Scientist: The target is a C3H1-type domain-containing protein from Suillineae: MPSSSRVCYSYSQTATCRFGSQCRFEHDEGSEVTNGPSKTQTQTPLDDFFATYPTFDYDSSASASSEFYRMCGQFCWDKEDKEREKAHHDFKDALVRQFNEIYGTDVNDLTSWHNLCEIVRISPIPDTLKSCREAVKATHVNIVDLVDTKVTREPVTRFVSEAKLSEYTKATGKFFPTDNAYAGGLLRYLLRRIMNPGQGRVSRSGQKTQKTQKTQTRGRRRRH

The starting nanobody, numbered sequentially along its chain, is: QVQLVESGGGMVQPGGSLRLSCAASGFTFSSYIMSWVRRAPGKGPEWVSDILPLGNFTWYADSVKGRFTISRDNAKNTLYLQMNSLKPEDTALYYCARDPTGDPGTFDHWGQGTQVTVSS

Predicted complex (target, then binder):
């Protein structure tokens, strides 16, 4: 039987795993003795997510979102399937962890900011933390594309506005979680409103968002 | 005051190799995206390759992918283009260009160019 020889990422890091004894990965008690060169043969958070579905032949060189939707198709999951809903949540967790491993979480590390400025194609790269943060906040990019760049080697597209980024994100399905539990470090400077993009609405009336032409019955959103 | 000076061009037979250099001065070279652009006889400018300021990412036009390699040495303020497996259609005047915004096709400075001629 194809038993996983891969060590559970969560267990190897914390000696705990949300799946407990039902984890598909090995909980290797001996691996904590050596912090070994695990970074030279790294298992990424996305690798770990897709490994929980061993019948899916994950292609780590393809876009993460594309692989997720291909997996949903292979398993015949429709949008209301509870298994798809759980898988999507776990996929989004993996995306966040992967971003943070690539770009870092220390907002005071100038080297991390220069690396982020580089990949979002800021030119010239500013020489202070404040100016880097301002430049990144002014730059609209899809965060899944940033995660994917390391494997796809495709240029990151910059969008002229939050609205254009929203259109692209909806058309490609490359959604990234916006929950506060995930919005830390450098990541939070890239988060944008995908479902209610800024439409130039700057009002002192206290209204923060307004449906224009879509569903207006209860102000609730449809999921994507 | 921004100066970009290309060199290393010449005549070479098909299948040959050349290495172009671009010496930059008058600005903080390591902060800018840099590009190679070429202009073949009777044609408009054609983007060849980009390299990001820290040198970690590069992109190429489909016509040169796998044959050309862009690189930079930020300590020497120099941009390079290694051209292998040259073809007659690579014949062009090659320019080193500075990208001031990171938007495709926007260059604010380039040099005089260096001629590459590929012919038997």
């Amino acid at each position: 039987m194809p038993s996983s020889s891969r060590v559970c990422y969560s267990y190897s890091q914390t000696a705990t795993c949300r799946f407990g004894s039902q984890c598909r990965f090995e909980h290797d008690e001996g691996s904590e003795v050596t912090n070994g060169p695990s970074k030279t043969q790294t298992q990424t958070p996305l690798d770990d997510f897709f490994a929980t579905y061993p019948t899916f032949d994950y292609d780590s060189s393809a876009s993460a979102s594309s692989e997720f939707y291909r997996m949903c198709g292979q398993f015949c999951w429709d949008k209301e399937d509870k298994e798809r809903e759980k898988a999507h949540h776990d996929f989004k967790d993996a995306l966040v962890r992967q971003f943070n491993e690539i770009y870092g979480t220390d907002v005071n590390d100038l080297t991390s900011w220069h690396n982020l400025c580089e990949i979002v194609r800021i030119s010239p790269i500013p020489d202070t933390l404040k100016s880097c943060r301002e430049a990144v906040k002014a730059t609209h990019v899809n965060i899944v594309d940033l995660v994917d760049t390391k494997v796809t080697r495709e240029p990151v597209t910059r969008f002229v506005s939050e609205a254009k980024l929203s259109e692209y994100t909806k058309a490609t399905g490359k959604f990234f979680p916006t929950d506060n539990a995930y919005a830390g470090g450098l990541l939070r400077y890239l988060l944008r409103r995908i479902m209610n993009p800024g439409q130039g609405r700057v009002s002192r009336s206290g209204q923060k968002t307004q449906k224009t032409q879509k569903t207006q019955t209860r102000g609730r959103r449809r999921r994507h | 005051q921004v100066q970009l000076v290309e060199s290393g061009g010449g005549m070479v037979q098909p299948g040959g190799s050349l290495r172009l250099s671009c010496a930059a001065s008058g600005f903080t070279f390591s902060s800018y995206i840099m590009s190679w652009v070429r202009r073949a006889p009777g044609k408009g400018p054609e983007w060849v390759s980009d390299i990001l300021p820290l040198g970690n990412f590069t992109w190429y036009a489909d016509s040169v992918k796998g044959r050309f390699t862009i690189s930079r040495d930020n300590a020497k303020n120099t941009l390079y283009l290694q051209m292998n497996s040259l073809k007659p259609e690579d014949t062009a005047l090659y320019y080193c260009a500075r990208d001031p915004t990171g938007d495709p096709g926007t260059f604010d400075h380039w040099g005089q160019g260096t001629q590459v001629t590929v012919s038997s």

Colleague: Every structure and outcome here reflects a computed view of the interface, not a laboratory measurement.

Scientist: How does the nanobody fare with F57→M + D99→N?

Colleague: Its F57, in CDR2, rests against target I119 and T149, while D99, in CDR3, has a backbone hydrogen bond to target S123. The pair is predicted to be beneficial and becomes the baseline. In a shifted pose, M57 keeps I119 and trades T149 for R153, and N99 retains the S123 bond. Binder L52 gains target R121, though binder I33 loses its bond to S123. Flexible methionine may fit better, or removing a charge may help.

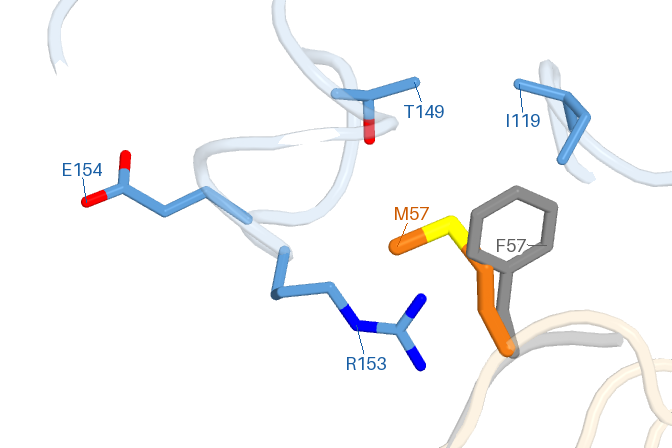
F57→M near target I119, T149 and R153, with the old binder laid onto the new pose; old side chains are gray, new ones orange and target residues blue. Dashes in these pictures mark polar contacts in a single prediction; the text counts only contacts that most of the models share.

Scientist: What about Y32→E + D103→N?

Colleague: Y32, in CDR1, lies against target P124, and D103 forms a salt bridge with target R158. The calculation strongly disfavors this candidate, so the baseline stays. No reliable pose emerges. Losing either the aromatic contact with proline or the charge pair could be responsible.

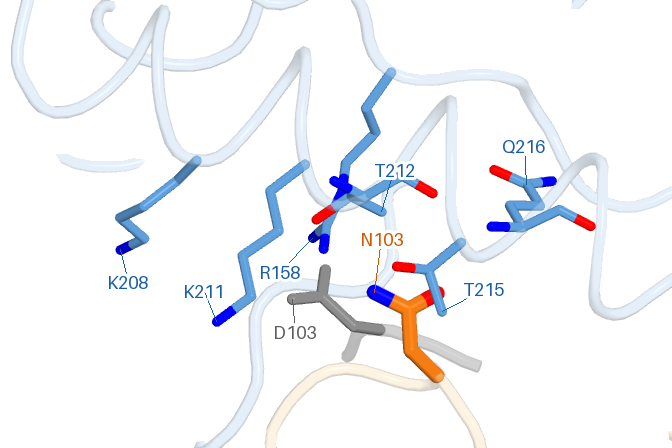
D103→N laid onto the earlier pose, near target R158, K208 and K211.

Scientist: And N56→G + P104→Q?

Colleague: N56 touches and hydrogen-bonds to target E118, while P104 only grazes target T212 and R223. This candidate is favored, and both substitutions carry forward. G56 bonds to E118 through its backbone, and Q104 has no consistent partner. As the pose moves, binder I33 recovers its bond to target S123 and binder L54 gains contact with target I125. Glycine may let CDR2 settle around the glutamate, though its effect isn't isolated.

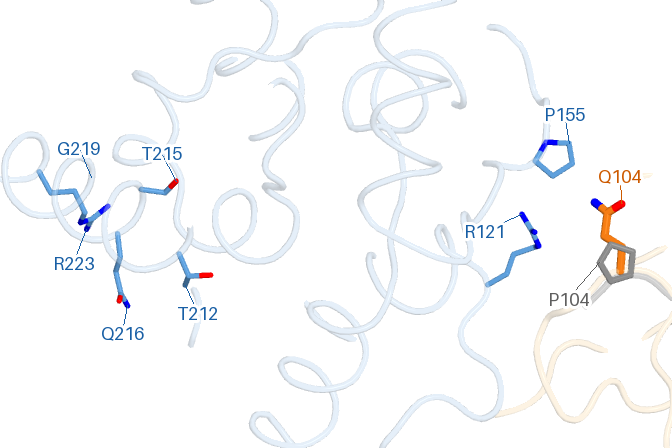
P104→Q with target residues including T212 and R223.

Scientist: What happens with L52→P + G56→E?

Colleague: L52 sits against target E118 and I119, and G56 has that backbone bond to E118. The predicted effect is deleterious. Both new residues touch E118, but the I119 contact and the bond are gone. Binder D50 gains a salt bridge to target R121 in an altered pose, while binder L54 loses target I125 and binder W59 loses its bond to target R153. Proline may distort the loop, and neighboring glutamates probably repel.

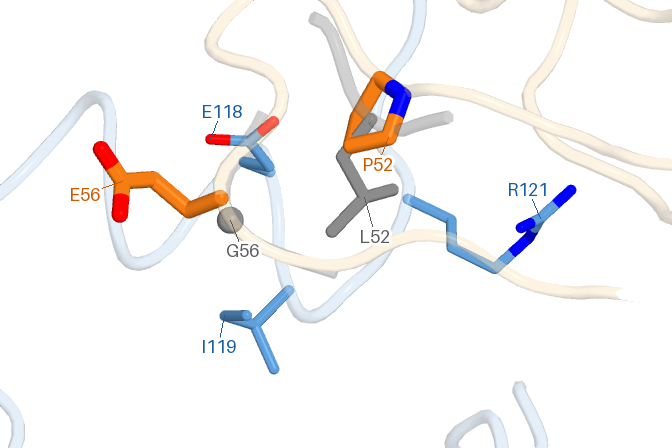
L52→P + G56→E beside target E118, I119 and R121.

Scientist: In CDR3, what does T101→G + G102→P do?

Colleague: T101 and G102 make backbone hydrogen bonds to target R158 and R121, respectively. Replacing them is disfavored. The pose moves and both bonds disappear: G101 only brushes the target, while P102 leans on R121 and R158. Proline restricts the backbone and lacks an amide hydrogen, which may suit this stretch poorly.

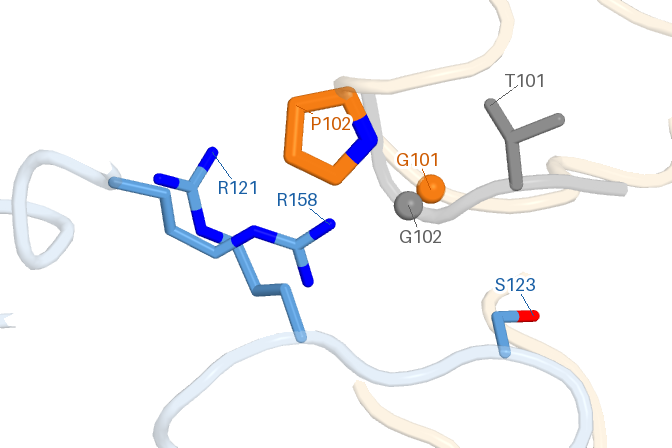
T101→G + G102→P with target R121, S123 and R158.

Scientist: How about P100→I + G102→Y?

Colleague: P100 lightly touches target S123 and P124, and G102 bonds to target R121. This pair is predicted to be deleterious. I100 remains peripheral, and Y102's backbone bonds to target R158 instead. New backbone bonds form in the shifted pose, but binder S31, L52 and L54 lose packing against target P124, I119 and H114, respectively. Accommodating the extra bulk may pull the other loops out of place.

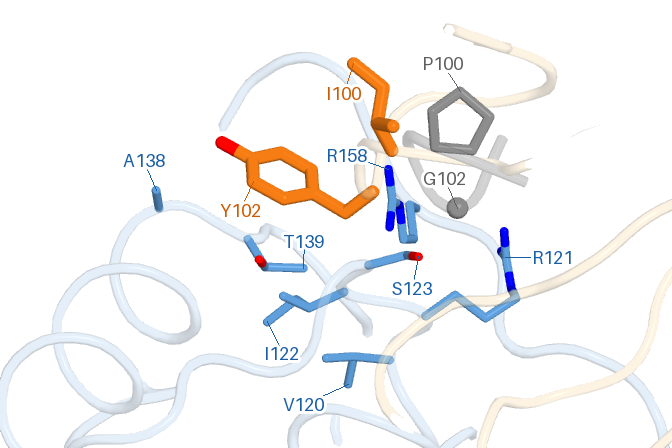
P100→I + G102→Y among target residues including R121, S123 and R158.

Scientist: And P100→F + D103→Y?

Colleague: P100 has only those glancing contacts, whereas D103 pairs with target R158. The calculation disfavors the combination. F100 reaches target P124 and binder T101 gains bonds to target S123, but Y103 finds no steady partner, and binder L52 and L54 lose packing. The additions apparently cannot repay the lost salt bridge and CDR2 contacts.

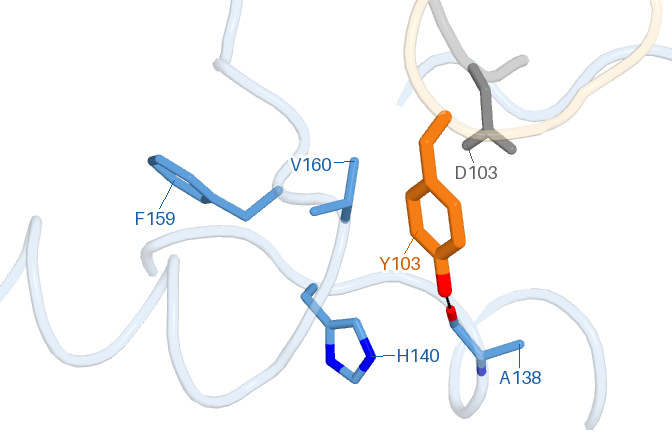
D103→Y near target A138, H140, F159 and V160, with the old binder laid onto the new pose.

Scientist: In CDR1, what comes of S31→E + Y32→V?

Colleague: Both original residues contact target P124, and S31 makes a backbone-to-backbone bond with target I125. The prediction is strongly deleterious, with no dependable pose to inspect. Valine may cover the proline less well than tyrosine, or the added charge may be unwelcome.

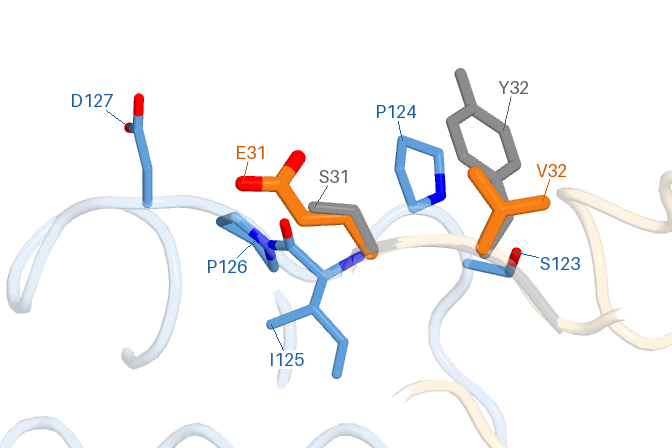
S31→E + Y32→V laid onto the earlier pose, near target P124, I125 and D127.

Scientist: What about G56→N + G102→W?

Colleague: These glycines make backbone bonds to target E118 and R121, respectively. The candidate is heavily disfavored and cannot be placed with confidence. Since earlier designs accommodate N56, the bulky tryptophan is the likelier cause, though that is an inference.

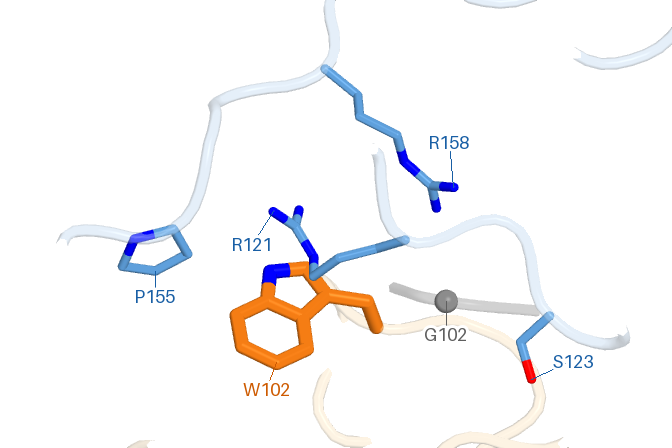
G102→W laid onto the earlier pose, beside target R121, S123, P155 and R158.

Scientist: How does P53→A + P100→A compare?

Colleague: P53 contacts target E118 and I125, while P100 skims target S123 and P124. The pair is predicted to be beneficial and joins the baseline. A53 keeps only I125, and A100 stays marginal, so the contacts don't explain the gain. Removing a proline might ease strain in either loop.

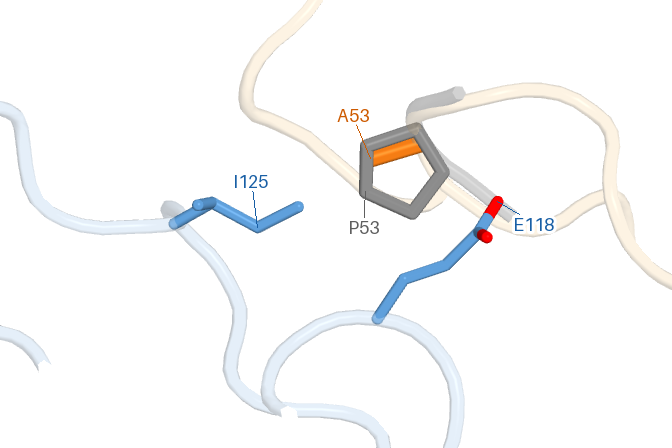
P53→A beside target E118 and I125.

Scientist: From there, what does I33→T + A100→P do?

Colleague: I33 lies against target R121 and S123, with a backbone bond to S123; A100 hardly touches the target. This is strongly disfavored. The pose changes, and T33 keeps the bond but loses the packing, while P100 remains peripheral. Isoleucine's larger nonpolar surface probably matters, although the restored proline may contribute.

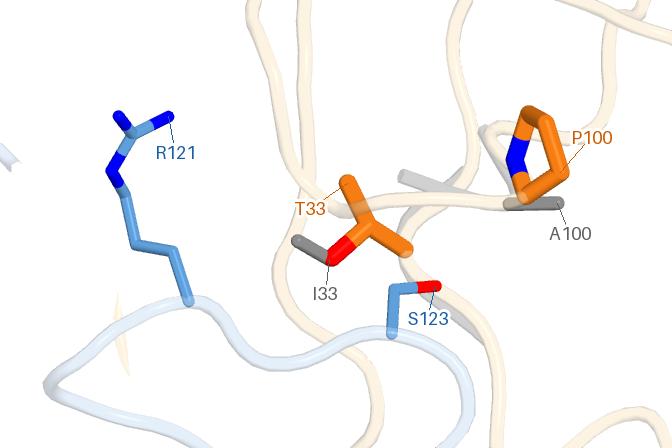
I33→T + A100→P with target R121 and S123.

Scientist: And N99→S + T101→W?

Colleague: N99 and T101 have backbone bonds to target S123 and R158, respectively. A large deleterious effect is predicted. S99 keeps its bond, but W101 leaves R158 to pack and bond with S123, and binder G102 loses its bond to target R121 as the pose shifts. The large ring may draw CDR3 away from both arginines.

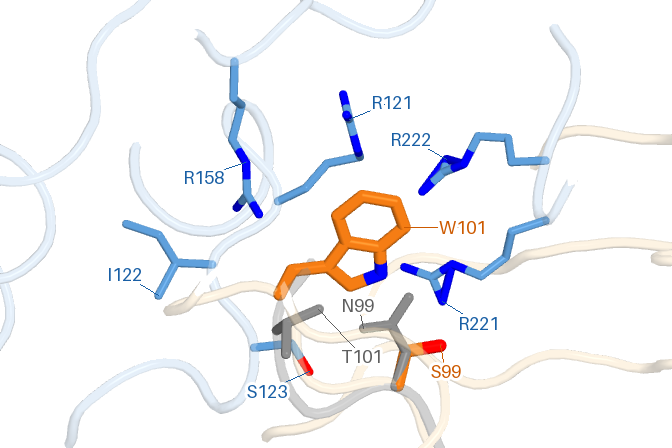
N99→S + T101→W near target R121, S123 and R158, with the old binder laid onto the new pose.

Scientist: What happens with I33→Q + G55→R?

Colleague: I33 supplies that packing against target R121 and S123, and G55 has a backbone bond to target E118. The calculation disfavors this pair. Q33 keeps only its backbone bond, while R55 adds contact with target N115 and E118. The rearranged interface gains some bonds, but binder L52, A53 and G56 each lose an interaction. As with threonine, a polar residue at 33 seems a poor substitute, though arginine may also crowd CDR2.

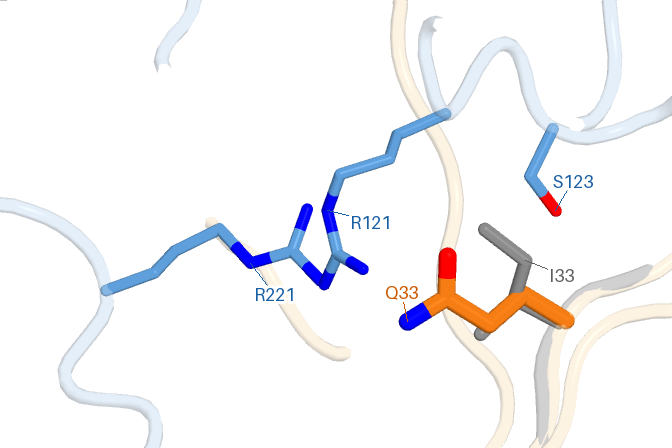
I33→Q near target R121, S123 and R221, with the old binder laid onto the new pose.

Scientist: How about L52→M + G56→T?

Colleague: L52 now touches target E118, I119 and R121, and G56 bonds to E118. The candidate is predicted to be neutral, so the baseline is unchanged. M52 loses I119, while T56 preserves the backbone bond and adds packing and hydrogen bonding with E118. Gains and losses may cancel, and glycine at 56 appears replaceable in this setting.

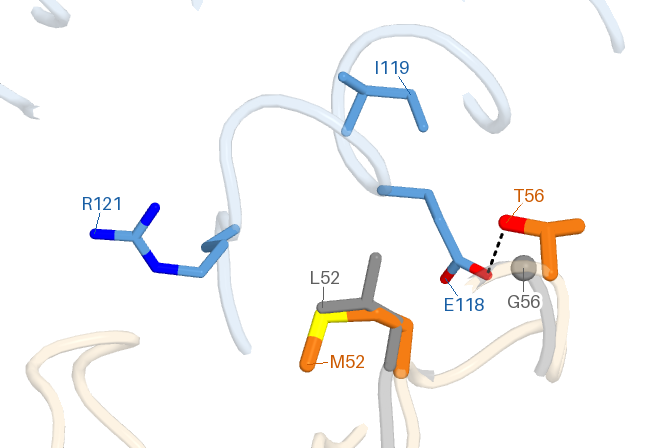
L52→M + G56→T beside target E118, I119 and R121.

Scientist: What about S31→M + M57→D?

Colleague: S31 touches target P124 and bonds to target I125; M57 rests on target I119 and R153. The result is predicted to be deleterious. M31 keeps the bond and packs against I125 instead. In a shifted pose, binder D57 and D50 form salt bridges with target R153 and R121, but D57 lacks the I119 contact, and binder L52 and W59 lose R121. Exposed charge pairs may be worth less than the packing they replace.

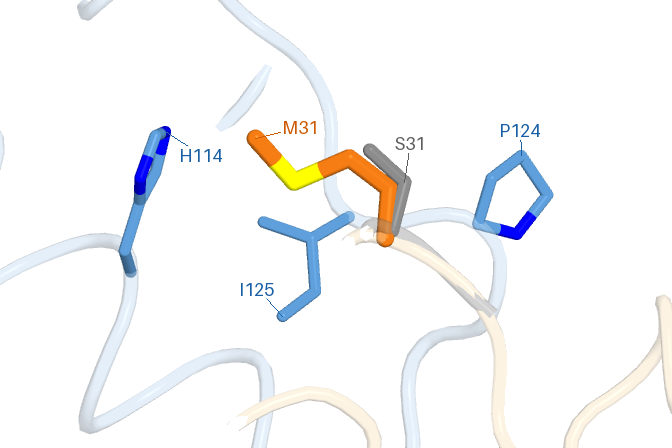
S31→M with target H114, P124 and I125.

Scientist: And A53→G + L54→F?

Colleague: A53 touches target I125, and L54 nestles against target H114, E118 and I125, with a backbone bond to E118. This candidate is strongly disfavored. F54 keeps the same partners, G53 exchanges I125 for a backbone bond to E118, and binder L52 loses target R121. Those modest changes don't explain so large a drop. Glycine may loosen the loop, or phenylalanine may fit awkwardly.

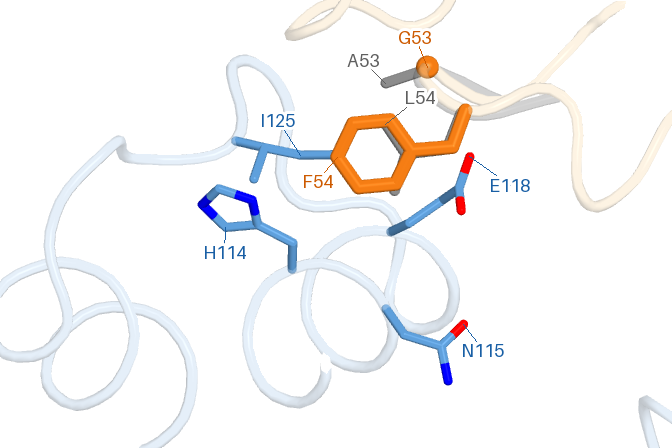
A53→G + L54→F beside target H114, N115, E118 and I125.

Scientist: Which design comes out best overall?

Colleague: The one carrying P53→A + N56→G + F57→M + D99→N + P100→A + P104→Q. It is strongly favored over the start, with a confidently predicted interface: QVQLVESGGGMVQPGGSLRLSCAASGFTFSSYIMSWVRRAPGKGPEWVSDILALGGMTWYADSVKGRFTISRDNAKNTLYLQMNSLKPEDTALYYCARNATGDQGTFDHWGQGTQVTVSS

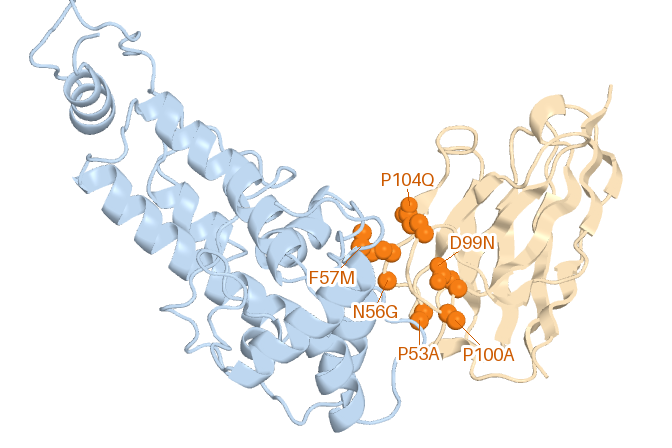
The whole final complex, with the target pale blue, the binder pale orange and side chains that differ from the start as orange spheres.

Scientist: So what does this target want from a binder?

Colleague: The predictions favor nonpolar packing around a network of backbone hydrogen bonds. In CDR1, that means small S31 and aromatic Y32 against target P124, and hydrophobic I33 against target R121 and S123.

In CDR2, they favor leucine or methionine at 52, alanine at 53, leucine at 54 and small residues at 55 and 56, where the backbone engages target E118. Binder M57 and W59 extend the packing over target I119 and R153 to P155. In CDR3, they favor N99, T101 and G102 for backbone bonds to target S123, R158 and R121, plus acidic D103 opposite R158.

The predictions argue against bulk at binder positions 100 to 102, proline at 52 or 102, polar residues at 33, acids at 56 or 57, and giving up Y32 or D103. Because the substitutions come in pairs, each preference is an inference, but extra hydrogen bonds and salt bridges repeatedly fail to improve candidates that lose packing.